# Side-chain replacements in a nanobody against a DUF4326 domain

The starting design is a nanobody set against a DUF4326 domain-containing protein. All structures and binding outcomes here come from computational prediction, not experiment.

Target sequence: MIGRILNKHKDNITQDAVYIGRGSSWGNPFVIGKDGTRAEVVQKYYEWILQNEKLLSRLDELKGKDLVCFCSPQLCHGDVLLDLIYQ

Starting nanobody: QVQLVETGGGLVQTGGSLRLSCKASGRTLSDYTVGWFRQAPGKERDFVAKIFIAIGRTTYADSVKGRFTISRDNASNMVYLLMNNLKPEDTAVYYCAAVPRIRGAGLLREYVDYWGQGTQVTVSS

Numbering runs sequentially along each chain, without an antibody scheme. The binder's CDR2 loop lies across the target's helices around V42, Y46 and D79, and its K50 forms a salt bridge with target D83. CDR3 reaches target P73, L75, D79, I2 and Y86.

Each variant alters the binder and is compared with the template, the best design so far.

## F to Y at position 52, R to N at 57, R to K at 103

What do these replacements across CDR2 and CDR3 do?

Prediction: Together they are damaging. In the template, F52 rests on target L75 and D79, R57 lies against target Y46, and R103 grazes target R4. The variant has no reliable pose, and blame cannot be assigned.

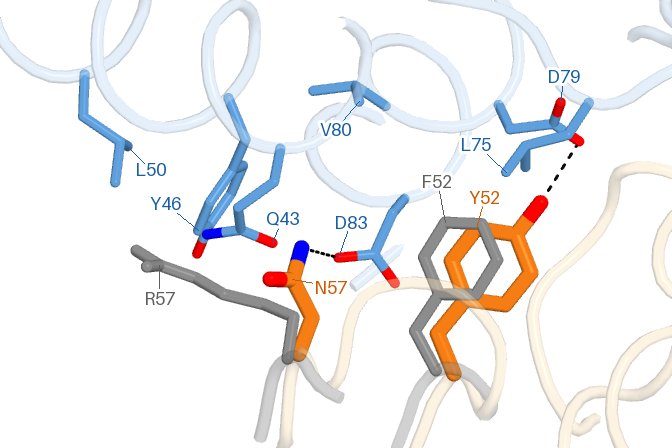
F to Y at 52 and R to N at 57 (old side chains gray, new orange), with target Y46, L75 and D79 in blue. Only one of the repeated predictions is pictured each time, with dashes for its possible hydrogen bonds; the description keeps to bonds found in a majority of the models.

## R to P at position 109

How does CDR3 take a proline?

Prediction: It is tolerated, and the template stays. Neither residue steadily contacts the target, which may explain the indifference, although binder L108 loses contact with target Y86.

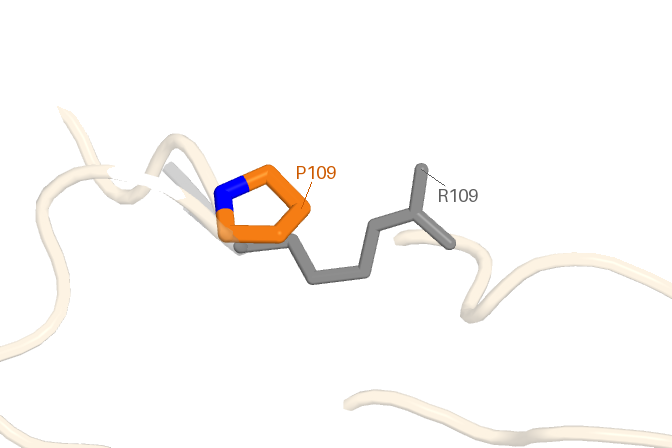
R to P at 109, with no target residue close enough to draw.

## F to R at position 52

Can arginine stand in for this CDR2 ring?

Prediction: The replacement is damaging. The ring's packing on target L75 and D79 gives way to an uncertain pose. Despite the nearby acid, a flexible cation seems a poor substitute.

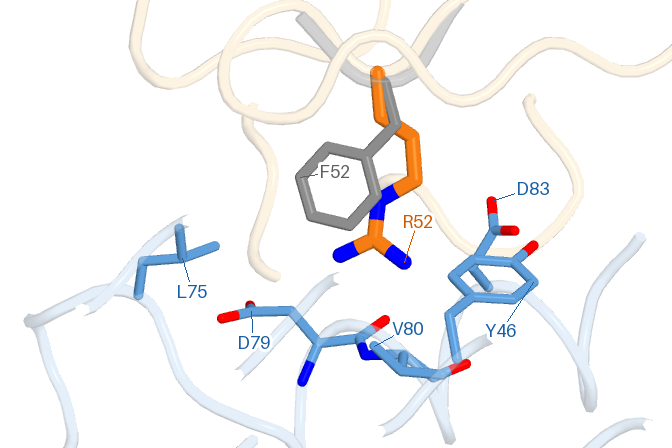
F to R at 52, laid onto the template's pose, near target L75 and D79.

## F to E at position 52

What about the opposite charge?

Prediction: Glutamate is damaging too, leaving no dependable pose. It would remove nonpolar cover from target L75 and could repel target D79.

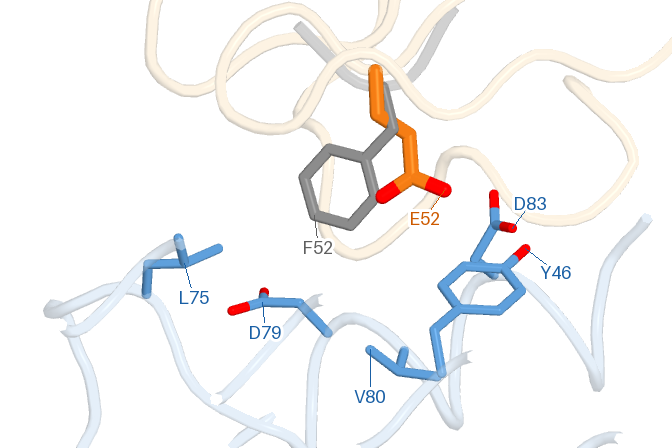
F to E at 52, laid onto the template's pose, near target L75, D79 and D83.

## R to Y at position 101

Does tyrosine suit this CDR3 position?

Prediction: It is damaging, and the pose becomes uncertain. R101 packs on target L75, hydrogen-bonds to the target's P73 backbone and forms a salt bridge with target D79. Tyrosine cannot supply that charge, a likely cause.

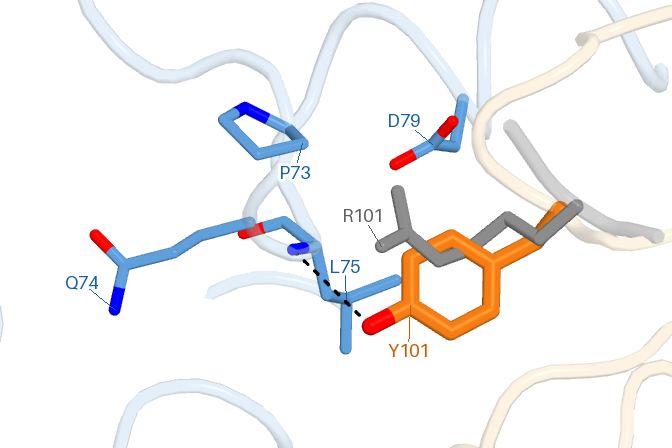
R to Y at 101, near target P73, L75 and D79.

## A to S at position 54

What follows from adding a hydroxyl in CDR2?

Prediction: The change is damaging, with no clear pose. A54 touches target L75, whose nonpolar surface may suit a methyl better than a small polar group.

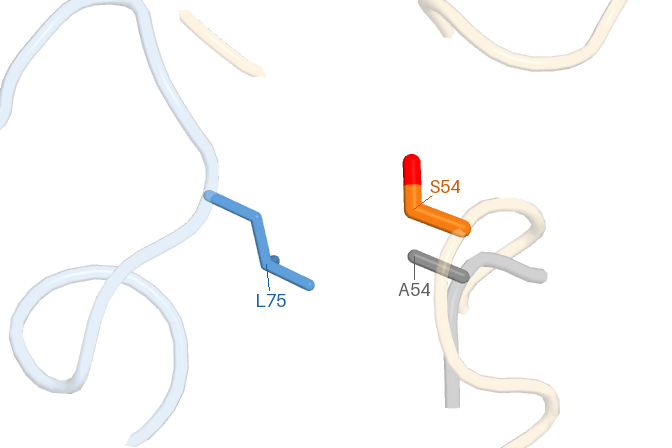
A to S at 54, beside target L75.

## F to V at position 52, R to L at 101, L to F at 108

How do three hydrophobic replacements fare?

Prediction: The set is damaging, and no reliable pose emerges. It removes the ring and the charge facing target D79, and enlarges the residue against target I2 and Y86. Any could contribute.

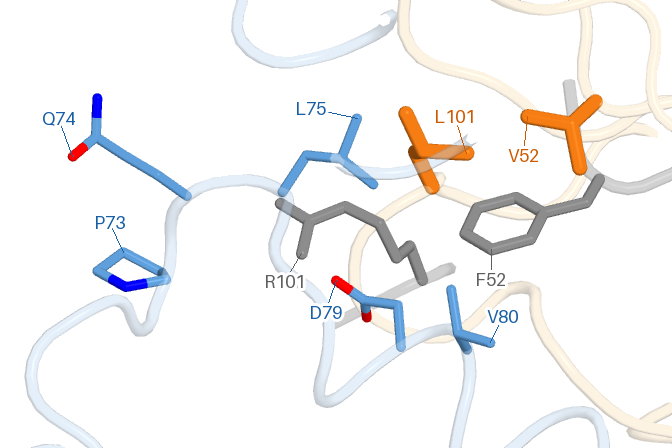
F to V at 52 and R to L at 101, near target P73, L75 and D79.

## F to Y at position 52

What does tyrosine do here alone?

Prediction: Even this conservative replacement is damaging, leaving the pose unsettled. The ring's site against target L75 and D79 may have no room for a hydroxyl.

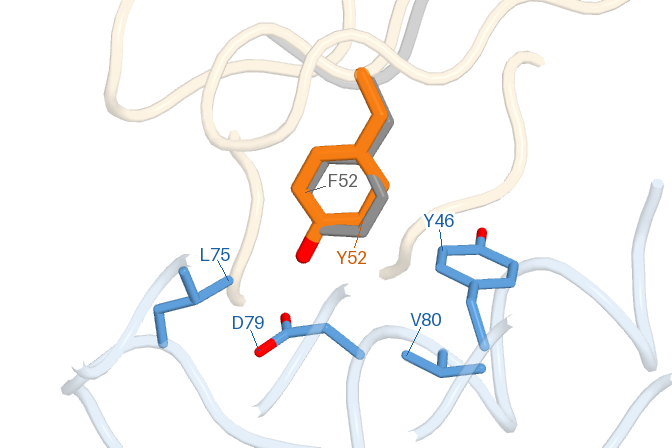
F to Y at 52, near target Y46, L75, D79 and V80.

## S to D at position 30

Does an acid in CDR1 matter?

Prediction: It is advantageous, and D30 enters the template. Neither serine nor aspartate steadily touches the target, so contacts do not explain the gain.

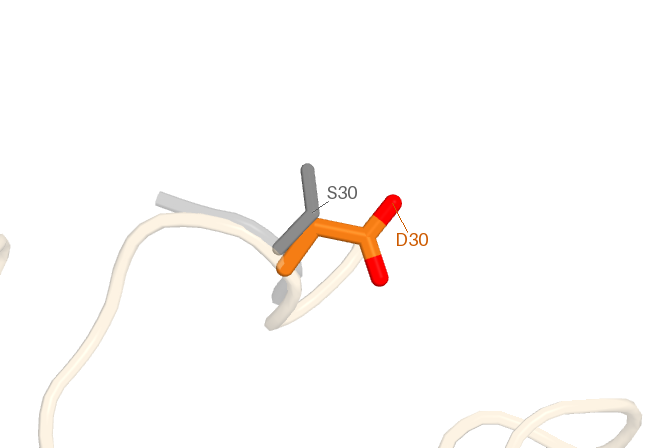
S to D at 30, with no target residue within drawing range.

## R to K at position 57, L to F at 107, Y to I at 111

What comes of these replacements in CDR2 and CDR3?

Prediction: The combination is damaging. K57 still meets target Y46, but position 107 loses its faint touch on target Y86, and I111 only brushes target I2, where tyrosine packed. Binder F52 also loses its template contact with target D83. Thinner packing may be responsible.

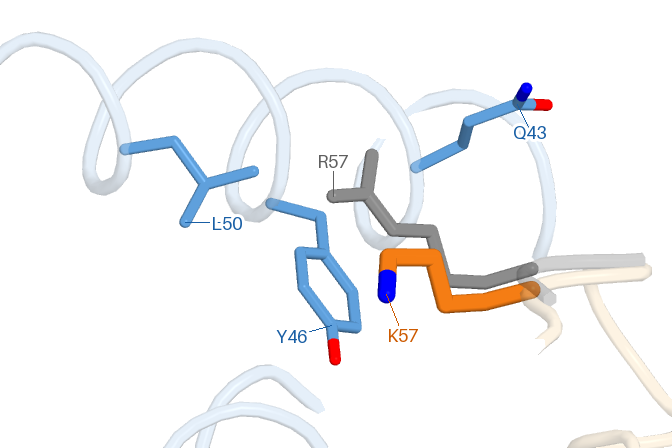
R to K at 57, near target Q43, Y46 and L50.

## R to F at position 57

Can a ring replace this CDR2 arginine?

Prediction: Phenylalanine is tolerated but not carried forward. It keeps the packing on target Y46 and adds target L50, suggesting that charge is dispensable here in this pose.

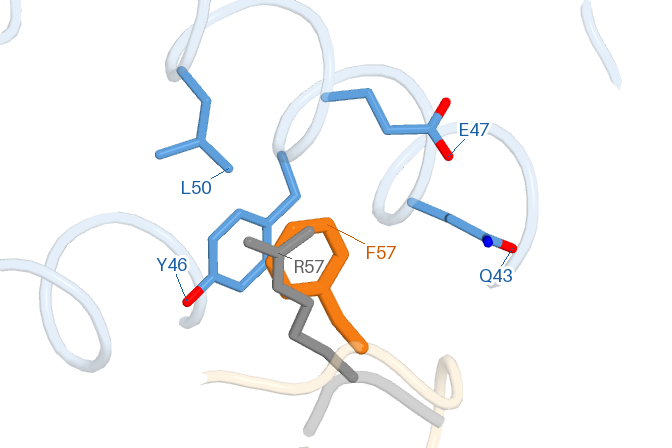
R to F at 57, near target Y46 and L50.

## R to F at position 57, I to V at 102, Y to G at 111

What if two smaller CDR3 residues accompany that ring?

Prediction: The variant is severely damaging, with no dependable pose. Since F57 alone is tolerated, suspicion falls on trimming I102 and Y111, which pack on target P73 and I2 respectively.

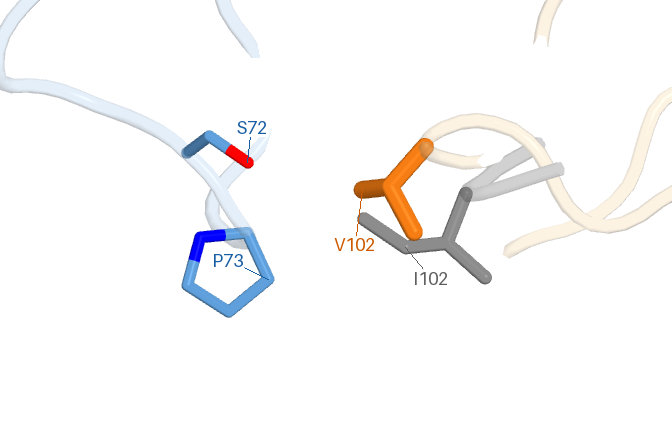
I to V at 102, beside target S72 and P73.

## A to Y at position 54, R to M at 57, I to W at 102

How does the interface respond to these replacements?

Prediction: They are damaging overall. Y54 keeps target L75 and adds A39, while M57 keeps target Y46 and adds V80 and D83. However, W102 loses target P73, and binder F52 loses target D83. These losses may outweigh the additions.

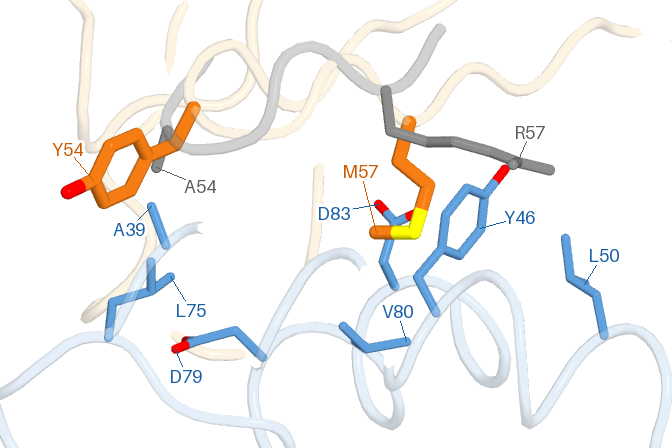
A to Y at 54 and R to M at 57, near target A39, Y46, L75 and V80.

## G to Y at position 104

What happens when this CDR3 glycine gains a ring?

Prediction: The replacement is advantageous, so Y104 joins the template. Glycine only skims target G3, L82 and Y86, whereas tyrosine packs on target I2 and Y86, plausibly covering exposed hydrophobic surface. Binder A105 gains packing on target D79 and a backbone-to-backbone hydrogen bond with target D83.

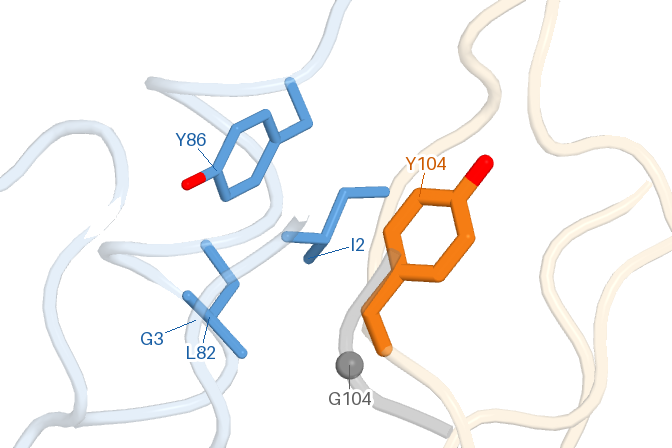
G to Y at 104, near target I2, G3, L82 and Y86.

## P to I at position 100, R to F at 103, Y to E at 111

How do these CDR3 replacements fare together?

Prediction: They are damaging, and the pose shifts. I100 and F103, at positions previously without steady contacts, merely graze target P73 and L82 respectively, while E111 gives up target I2. The salt bridge to target D83 passes from binder K50 to R57, and binder A54 moves from target L75 to A39. The new contacts apparently fail to compensate.

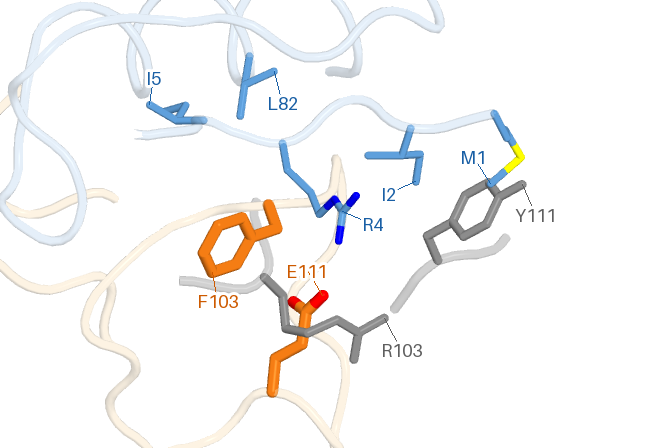
R to F at 103 and Y to E at 111, near target I2, R4 and L82.

## P to I at position 100

What does this replacement do alone?

Prediction: It is severely damaging, leaving no clear pose. P100 has no steady target contact, so its rigidity may instead help shape CDR3 in this template.

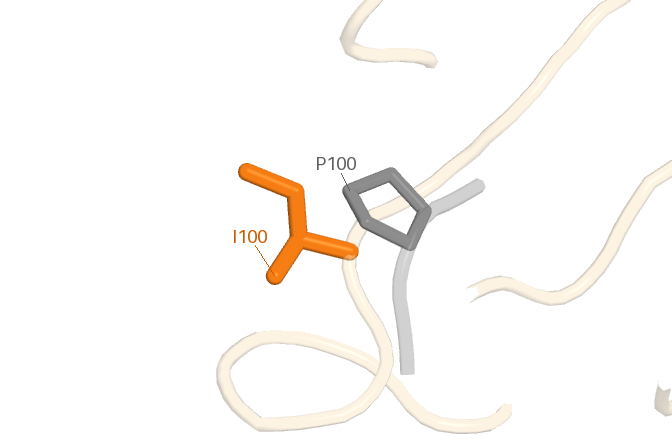
P to I at 100, with no target residue near enough to show.

## V to G at position 99, P to I at 100, Y to E at 111

What if glycine precedes the isoleucine, with glutamate at 111?

Prediction: This combination is advantageous and becomes the template. The pose shifts, and I100 now packs on target L75. Position 99 still has no steady contact, and E111 gives up target I2. Binder D31 gains target L75, binder F52 gains target V80, and binder A54 trades target L75 for A39, while binder K50 releases target D83. Glycine may let the loop seat isoleucine, but no variant isolates its effect.

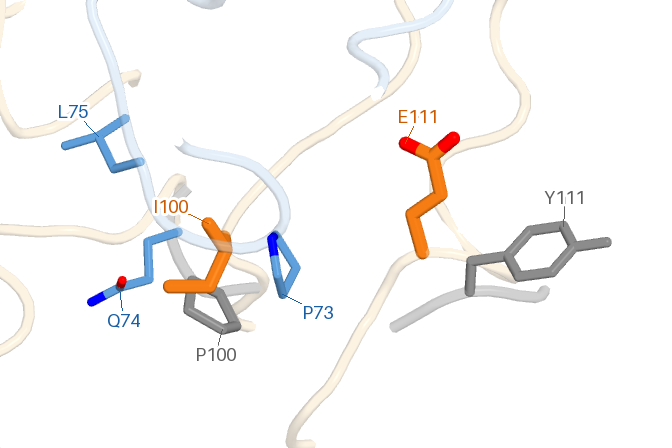
P to I at 100 and Y to E at 111, with the old binder laid onto the new pose, near target P73, Q74 and L75.

## What this target wants from a binder

The best design carries D30, G99, I100, Y104 and E111. It is predicted to be far better than the start, with a confidently modelled interface.

Final nanobody: QVQLVETGGGLVQTGGSLRLSCKASGRTLDDYTVGWFRQAPGKERDFVAKIFIAIGRTTYADSVKGRFTISRDNASNMVYLLMNNLKPEDTAVYYCAAGIRIRYAGLLREEVDYWGQGTQVTVSS

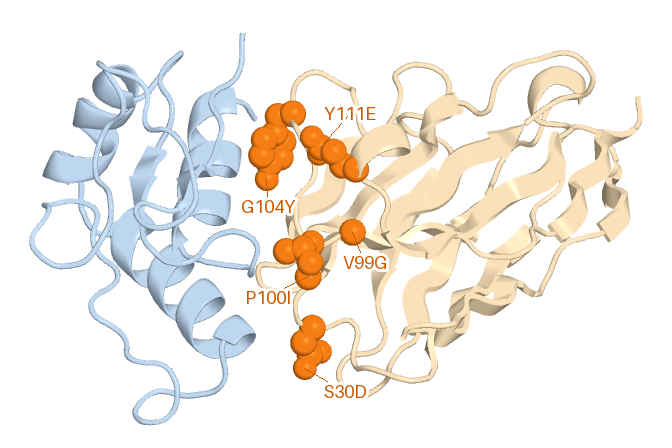
The final complex, with the target pale blue, the binder pale orange and side chains that differ from the start as orange spheres.

The predictions favor two binder anchors: phenylalanine at 52, against target L75, D79, V80 and D83, and arginine at 101, pairing with target D79 and hydrogen-bonding to the target backbone at P73 and Q74.

Around them, the favored design has nonpolar A54 and I55 on the target helix bearing A39, V42 and Y46, and an aromatic residue at 104 against target I2. Binder R57 covers target Y46 and pairs with target D83, although phenylalanine is tolerated there in an earlier template. Binder D31 and I100 both meet target L75. Aspartate at 30 is favored for reasons the contacts leave open.

The predictions argue against charge or an added hydroxyl at 52, serine at 54, and losing arginine at 101. They favor isoleucine at 100 only alongside G99 and E111, so those three replacements are best treated as a unit.